The target was the epsilon chain of a bacterial ATP synthase, a small subunit of the enzyme's central stalk. The site lay across several of its beta strands and the adjoining loops, a surface with both nonpolar and charged side chains.

Target sequence: MAEMTVDVISPEKPLYSGKATAVTARAWDGELGIKPGHAPMLTRLGTGEVRIQSGGETMRFAVQSGFLEVADNHVVILSEKAVAVEEAQWVKAADIEAVIKQLAETTDVARREELEQTLSWMRACEKLQAHVKK

The binder was an antibody Fv, which began as: VH: QVQLVQSGAEVKKPGSSVKVSCKASGGNFNSFSINWVRQAPGQGLEWMGGIIPLYDVTNYAQKFQGRVTITADKSTSTAYMELSSLRSEDTAVYYCARDDRITQKYRFAMDVWGQGTTVTVSS VL: QSVLTQPPSASGTPGQRVTISCSGSSSKSGLTGINWYQQLPGTAPKLLIYDNNKRPSGVPDRFSGSKSGTSASLAISGLQSEDEADYYCAAADISRLSFVFGGGIKLTVL

Backbone model:
């Protein structure tokens, strides 16, 4: 099976370094998939899940913002905020509801943008955790 | 061994432009990010901008936006920095430096530097 | 605007351990770990420390880096006269695909 090398890097620490047969990520303009032989590309990331397929296993991460770069069969995900599923904080529906309530009560533009990014992150983490619980 | 060799010193008049070259040898130029850093006499280092030649993606420091143009020619492994509307305060040594963001262990670090190009702006 | 702040100068005597500081706000997302550059008089900068505390090949182990909170430090043990140079801290800004330098510290060896 043809393979790529993949690194997932956050400002605090590297989260993954290894081989993969496929990478799926949420770019700013939609979801994209990368397989061995992919043409060179640099794209901005949105908030969402990154999936890395290796040896029949799928590793999952939540990421928010940053860049995805692919060249020479090497994928680098440079994320401003990222967590592996095994390290993600439990996200409860009540926590999401509390942020939604705060957003409804807030009029300051900067604070609203901060709350919207928090909500988006929490929803990405919630989706991530749902894939693990079986 | 990656090396960066820059073009020679320049003396320019105010209002003109200067274009400095930075030729890479060794390594894979397509994996580089080439950055331009200047240093006025007695002053600190100042990042001006950079290019990732593989994608032709450039980013400029806000201070230089509109006056600086950074390009690369992959066929010659050479990056260029052009600074227009020169003023006396643009007198400085201009460095190019490599950041191998993708393929080397030293991600996000300028591990190879050119020798510098002195640009003097005087009337 | 500089995100990284360094005092303008420091001094030490041969054989001593000196610590050179770099203060910065890491409250904005996207900044990487701190790099340190040494610039000997009349020469191009040289990478000395990357990712807060790691040394490139060829850099002696008497140079060490650390970071605690928003403050980073470069320590030089066994100070030598040839260590007289300017020292810059720096970081990359992932969100802007850019670099930020501190103002630099002139180290004088007395």
């Amino acid at each position: 099976m043809a393979e790529m090398t993949v690194d997932v890097i956050s400002p605090e620490k590297p989260l993954y370094s290894g081989k993969a047969t496929a990478v799926t990520a949420r770019a700013w303009d939609g979801e994209l998939g990368i397989k061995p032989g992919h043409a060179p590309m640099l794209t901005r990331l949105g908030t969402g899940e990154v999936r890395i397929q290796s040896g029949g296993e799928t590793m999952r991460f939540a990421v928010q913002s940053g860049f995805l770069e692919v060249a020479d069969n090497h994928v680098v995900i440079l994320s401003e905020k990222a967590v592996a599923v095994e390290e993600a904080q439990w996200v409860k529906a009540a926590d999401i509801e509390a942020v939604i309530k705060q957003l409804a009560e807030t009029t300051d533009v900067a604070r609203r943008e901060e709350l919207e990014q928090t909500l988006s992150w929490m929803r990405a983490c919630e989706k991530l955790q749902a894939h693990v619980k079986k | 061994q990656v090396q960066l060799v820059q073009s020679g010193a320049e003396v320019k008049k105010p209002g003109s432009s200067v274009k400095v070259s930075c030729k890479a040898s060794g390594g894979n130029f397509n994996s580089f990010s080439i950055n331009w850093v200047r240093q006025a006499p007695g002053q600190g280092l100042e990042w001006m901008g950079g290019i990732i030649p593989l994608y032709d993606v450039t980013n400029y420091a806000q201070k230089f936006q509109g006056r600086v143009t950074i390009t690369a020619d992959k066929s010659t492994s050479t990056a260029y920095m052009e600074l227009s509307s020169l003023r006396s305060e643009d007198t400085a040594v201009y460095y190019c430096a490599r950041d191998d963001r993708i393929t080397q262990k030293y991600r996000f670090a300028m591990d190879v530097w050119g020798q510098g190009t002195t640009v003097t702006v005087s009337s | 605007q500089s995100v990284l702040t360094q005092p303008p100068s420091a001094s030490g005597t041969p054989g001593q351990r000196v610590t050179i500081s770099c203060s910065g706000s890491s409250s904005k997302s996207g900044l990487t770990g701190i790099n340190w550059y040494q610039q000997l008089p009349g020469t191009a900068p040289k990478l000395l420390i990357y990712d807060n505390n790691k040394r490139p090949s060829g850099v002696p182990d008497r140079f060490s880096g650390s970071k605690s909170g928003t403050s980073a430090s470069l320590a030089i043990s066994g100070l030598q006269s040839e260590d007289e140079a300017d020292y810059y801290c720096a970081a990359a800004d992932i969100s802007r695909l850019s670099f930020v330098f501190g103002g630099g510290i002139k180290l004088t060896v007395l």

Antibody residues carry the prefix H: or L: for the heavy or light chain and are numbered sequentially along each chain, while target residues have no prefix. Every structure and every shift in binding described here came from computation, and none was measured. Each step applied mutations to the incumbent, the best design up to that point, and was compared with it.

## Step 1: H:Tyr55Val and H:Phe108Leu

Two aromatic residues, H:Tyr55 in CDR-H2 and H:Phe108 in CDR-H3, gave way to smaller aliphatic ones. The starting antibody could not be placed reliably on the target, so neither ring had known partners.

Predicted affinity fell, and the starting design stayed. The variant's placement was also uncertain, leaving no contacts to explain the loss.

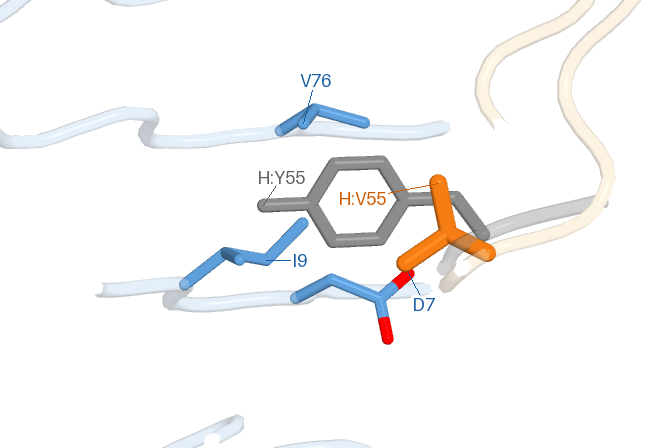
H:Tyr55Val near target Asp7, Ile9 and Val76, with the old binder laid onto the new pose, the old side chain in gray, the new one in orange and target residues in blue. The close-ups each come from a single predicted structure, whose polar contacts are dashed; the text follows the consensus of the predictions, so the two can differ.

## Step 2: H:Arg101Lys and H:Ile102Pro

In CDR-H3, where the original contacts were likewise unknown, lysine kept the positive charge of H:Arg101 while proline replaced its neighbor.

The pair was predicted to weaken binding and was dropped. Proline restricts the backbone, and lysine offers fewer hydrogen bonds than arginine, but without a dependable pose neither could be blamed.

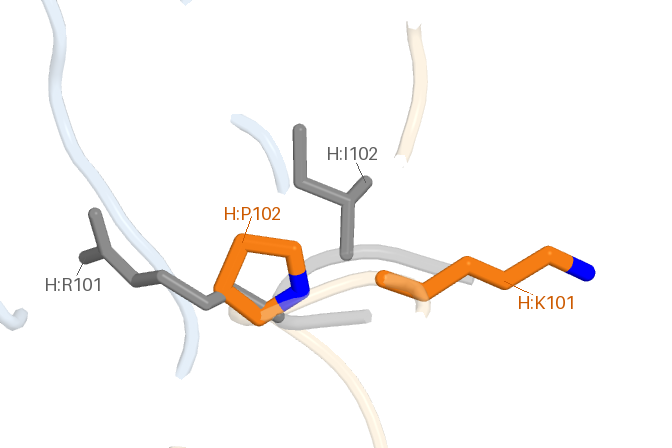
H:Arg101Lys and H:Ile102Pro, with the old binder laid onto the new pose and no target residue near enough to draw.

## Step 3: H:Arg101Asp and H:Ile102Leu

The same two residues, still without assigned partners, changed again. Aspartate reversed the charge of the first, and leucine moved the branch point of the second.

This variant was a poorer predicted binder than the starting design, which remained the incumbent. No trustworthy pose emerged to show why.

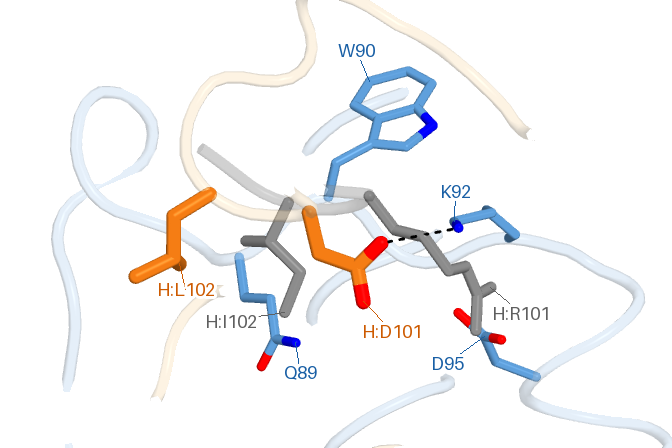
H:Arg101Asp and H:Ile102Leu near target Gln89, Trp90, Lys92 and Asp95, with the old binder overlaid on the new pose.

## Step 4: H:Tyr55Phe and H:Phe108Ile

Here H:Tyr55 lost only its hydroxyl, and H:Phe108 traded its ring for a branched chain. What either had touched was unresolved.

The mutations were predicted to be harmful and were discarded. Once more, the modelled complex was too uncertain to supply a reason.

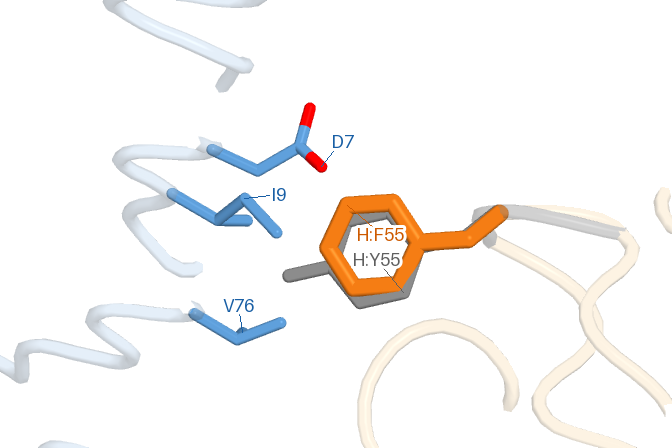
H:Tyr55Phe near target Asp7, Ile9 and Val76, with the old binder overlaid on the new pose.

## Step 5: H:Ile102Leu and L:Ser95Ala

Leucine at H:102 was now paired with removal of a hydroxyl from L:Ser95 in CDR-L3. Neither original residue had established contacts.

Predicted affinity was essentially unchanged, so the incumbent stayed. This variant could nevertheless be placed on the target: L:Ala95 rested against Glu80, and H:Leu102 grazed Glu69, Ala71, Asp72 and His74. A clearer pose did not in itself mean stronger predicted binding.

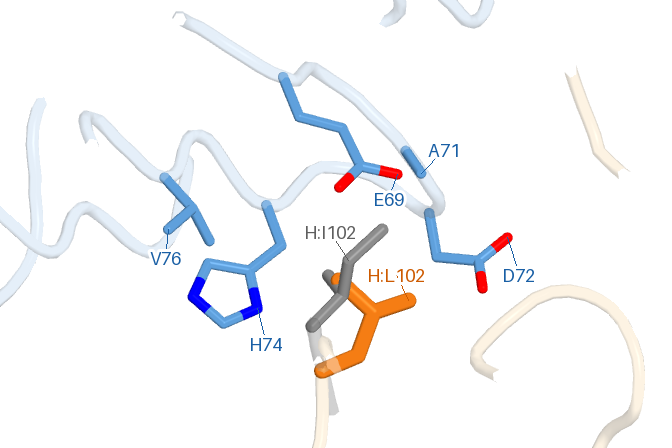
H:Ile102Leu beside target Glu69, Ala71, Asp72, His74 and Val76.

## Step 6: H:Val57Trp and H:Ile102Leu

The same leucine was combined with a much larger side chain in CDR-H2, tryptophan in place of H:Val57. The partners of both old residues were unknown.

Predicted affinity rose sharply, and the variant became the incumbent. H:Trp57 lay against Leu42 and Phe67, while H:Leu102 only brushed Glu69, Ala71 and His74. Covering two hydrophobic residues with a broad indole ring was a plausible source of the gain. The tryptophan was not tested without the leucine, however, so the credit belonged to the pair.

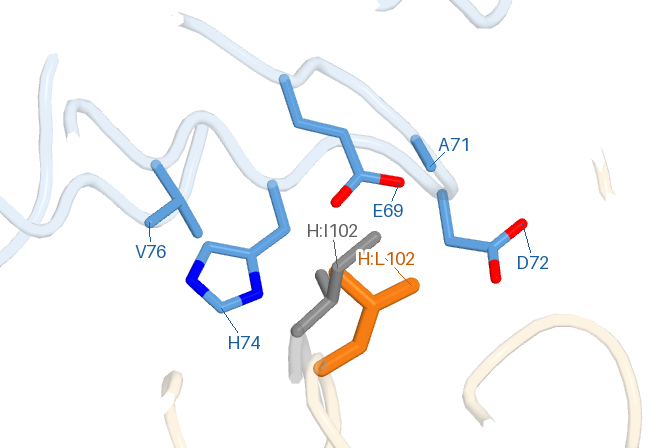
H:Ile102Leu with target Glu69, Ala71, Asp72, His74 and Val76 around it.

## Step 7: H:Ile52Tyr and L:Ser95Met

Both mutations added bulk. In the new incumbent, H:Ile52 of CDR-H2 made glancing contact with Leu42, and L:Ser95 sat against Glu80.

The changes were predicted to destabilize the complex severely and were not kept. The antibody no longer had a reliable placement. One or both larger side chains may have crowded the interface, though there were no contacts to confirm this.

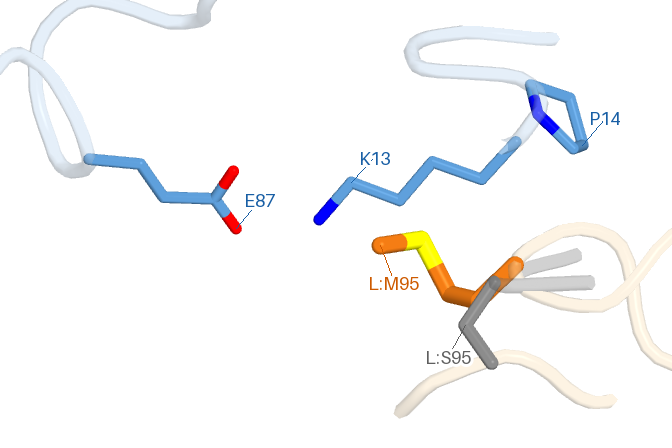
L:Ser95Met near target Lys13, Pro14 and Glu87, with the old binder laid onto the new pose.

## Step 8: H:Phe108Met and L:Leu97Ile

These mutations kept nonpolar character but altered shape. H:Phe108 had been resting on Leu78, and L:Leu97 of CDR-L3 on Phe67.

The result was a far poorer predicted binder, and the incumbent held. Its pose was too uncertain to interpret. Since methionine is more flexible than a ring and isoleucine branches earlier than leucine, the loss suggested that shape mattered at one or both positions.

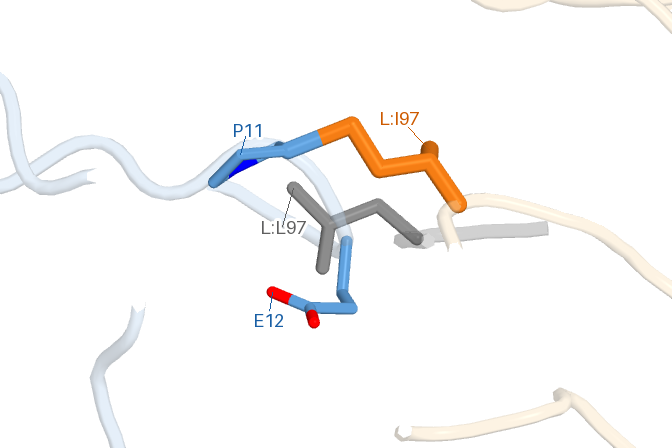
L:Leu97Ile near target Pro11 and Glu12, with the old binder laid onto the new pose.

## Step 9: H:Trp57Thr and L:Ala92Leu

The tryptophan covering Leu42 and Phe67 shrank to threonine. Meanwhile L:Ala92 in CDR-L3, which had no consistent contact with the target, grew to leucine.

Together they were predicted to strengthen binding, and both were carried forward. H:Thr57 still met Leu42 but no longer reached Phe67. L:Leu92 lightly touched Leu78, and L:Thr32 in CDR-L1 newly settled against the same residue. Better light-chain packing around Leu78 may have outweighed the loss of the indole, but the two effects were not separated.

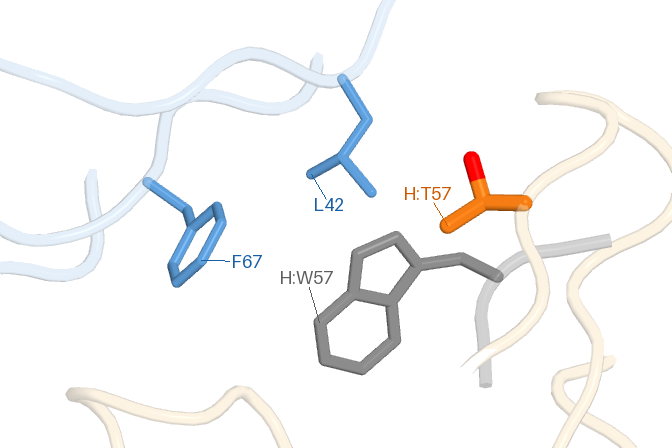
H:Trp57Thr beside target Leu42 and Phe67.

## Step 10: H:Arg107Asn and H:Phe108Trp

In CDR-H3, H:Arg107 had formed a salt bridge with Asp7, next to the contact between H:Phe108 and Leu78. The arginine became a shorter, neutral amide, and the ring was enlarged.

Predicted affinity fell steeply, so neither mutation was retained. H:Asn107 found no lasting partner, whereas H:Trp108 still lay on Leu78. A new backbone hydrogen bond between L:Ser95 and Glu80 did not compensate. The lost salt bridge was the likeliest cause, although the bulkier ring could have contributed.

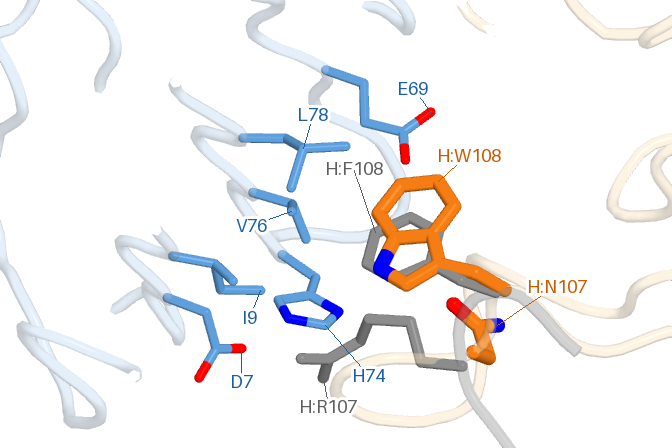
H:Arg107Asn and H:Phe108Trp among target Asp7, Ile9, Glu69, His74, Val76 and Leu78.

## Step 11: H:Leu54Val and H:Thr57Trp

Within CDR-H2, H:Leu54, which leaned on Pro40, was shortened to valine. H:Thr57, in contact with Leu42, returned to tryptophan.

This combination was predicted to be helpful and became the incumbent, with L:Leu92 and H:Leu102 still in place. H:Val54 kept Pro40 and H:Trp57 kept Leu42, so the partners alone did not explain the gain. Because steps both away from and back to tryptophan had been favorable, its value may have depended on its neighbors, or the accompanying mutations may have driven the gains.

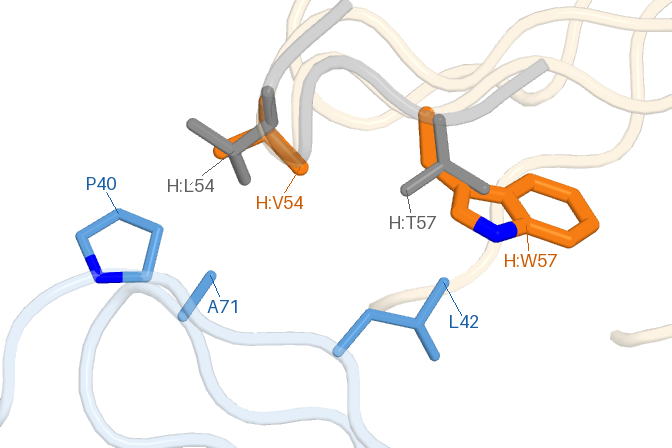
H:Leu54Val and H:Thr57Trp beside target Pro40, Leu42 and Ala71.

## Step 12: H:Trp57Phe and L:Leu97Val

Two side chains on the same hydrophobic patch were trimmed. H:Trp57 had contacted Leu42, and L:Leu97 had spanned Leu42 and Phe67.

The smaller pair was predicted to weaken binding and was set aside. H:Phe57 held on to Leu42, but L:Val97 reached only Phe67. Elsewhere, H:Phe108 exchanged Ile9 for Phe67, L:Leu92 also met Phe67, and H:Gln104 came against His74. Thinner coverage of Leu42 and Ile9 may have cost more than these new contacts returned.

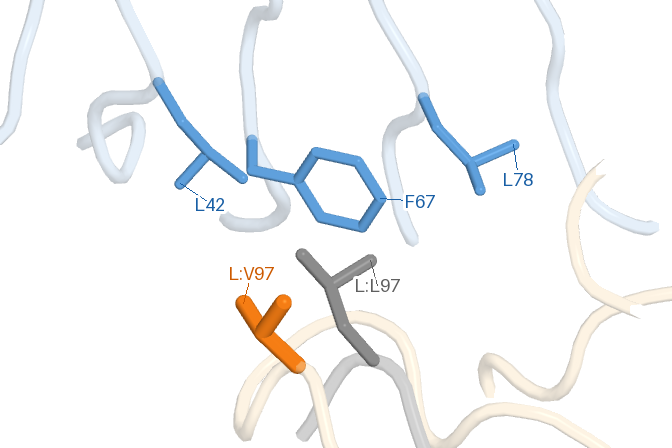
L:Leu97Val beside target Leu42, Phe67 and Leu78.

## Step 13: H:Asn28Ser and H:Ile52Leu

H:Asn28 in CDR-H1, which skimmed Asp72, became a smaller polar residue. H:Ile52, just within reach of Leu42, became its isomer leucine.

The mutations were predicted to be harmless but offered no clear gain, and the incumbent stayed. H:Ser28 had no persistent contact, and H:Leu52 still grazed Leu42. Such marginal contacts probably contributed little, leaving room for conservative changes.

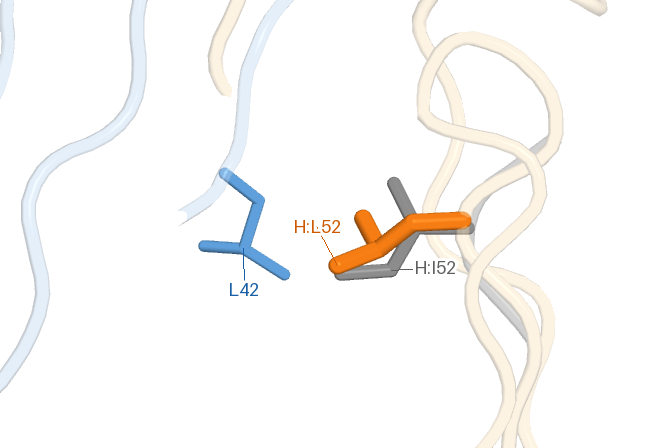
H:Ile52Leu beside target Leu42.

## Step 14: L:Ile94Leu and L:Ser95Glu

In CDR-L3, L:Ile94 had nestled among Pro11, Leu78, Ser79 and Glu80, while L:Ser95 made a backbone hydrogen bond with Arg44. The mutations reshaped the first residue and gave the second a negative charge.

They were predicted to be very harmful and were rejected. L:Leu94 lost Ser79 but kept the other partners. L:Glu95 preserved the hydrogen bond, yet pressed against Glu80, bringing like charges together. Repulsion was a likely cause, perhaps compounded by the leucine's looser fit.

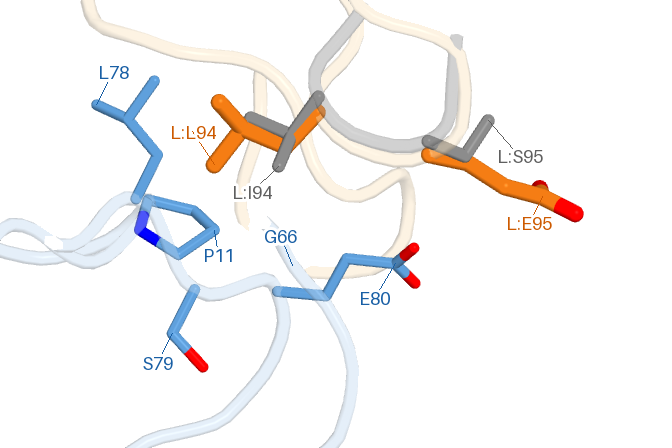
L:Ile94Leu and L:Ser95Glu among target Pro11, Gly66, Leu78, Ser79 and Glu80.

## Step 15: H:Gln104Asn and L:Ile94Asn

Asparagine replaced both H:Gln104 in CDR-H3, which had faint contact with Asp7 and Ser17, and L:Ile94, seated against Pro11, Leu78, Ser79 and Glu80.

Predicted affinity fell a long way, leaving the incumbent in place. No credible pose remained to inspect. A polar amide would be expected to suit Pro11 and Leu78 poorly, but a cost from shortening H:Gln104 could not be excluded.

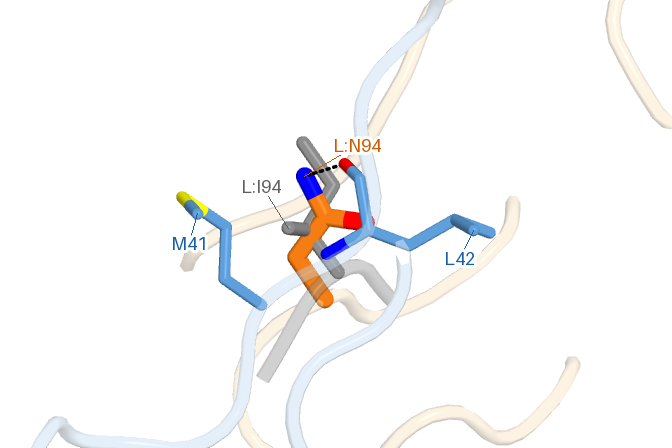
L:Ile94Asn near target Met41 and Leu42, with the old binder laid onto the new pose.

## The resulting design

The best design was the incumbent from step 11, a far better predicted binder than the start. It differed from the start by H:Leu54Val, H:Val57Trp, H:Ile102Leu and L:Ala92Leu.

Final sequence: VH: QVQLVQSGAEVKKPGSSVKVSCKASGGNFNSFSINWVRQAPGQGLEWMGGIIPVYDWTNYAQKFQGRVTITADKSTSTAYMELSSLRSEDTAVYYCARDDRLTQKYRFAMDVWGQGTTVTVSS VL: QSVLTQPPSASGTPGQRVTISCSGSSSKSGLTGINWYQQLPGTAPKLLIYDNNKRPSGVPDRFSGSKSGTSASLAISGLQSEDEADYYCAALDISRLSFVFGGGIKLTVL

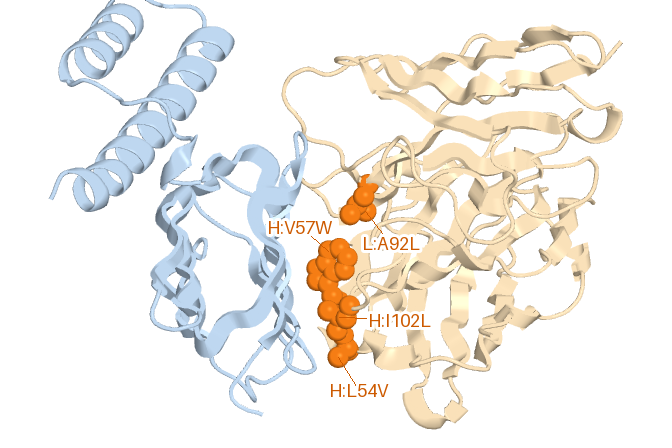
The whole final complex, with the target in pale blue, the binder in pale orange and the side chains that differ from the start as orange spheres.

The predictions favored close nonpolar coverage of the target's hydrophobic residues by both chains. In CDR-H2, that meant a compact H:Val54 on Pro40 and H:Trp57 on Leu42, although threonine also served there in another combination. H:Tyr55 lay across Pro40, Met41, Leu42, Glu69 and Ala71 and hydrogen-bonded to Glu69. In CDR-H3, H:Leu102 met Ala71 and the aromatic H:Phe108 covered Ile9 and Leu78. The light chain supplied L:Thr32 on Leu78, a branched L:Ile94 by Pro11 and Leu78, and L:Leu97, long enough to span Leu42 and Phe67.

Around this packing, the predictions favored positive side chains opposite the target's acids, with H:Arg101 bridging to Glu69 and H:Arg107 to Asp7. They also favored a small, neutral residue at L:95, where serine made a backbone hydrogen bond with Arg44. Although mutations were always judged in pairs, the results argued against removing either arginine, placing an acid beside Glu80, making L:94 polar, adding bulk at H:52 and L:95 together, or reshaping H:Tyr55, H:Phe108 or L:Leu97.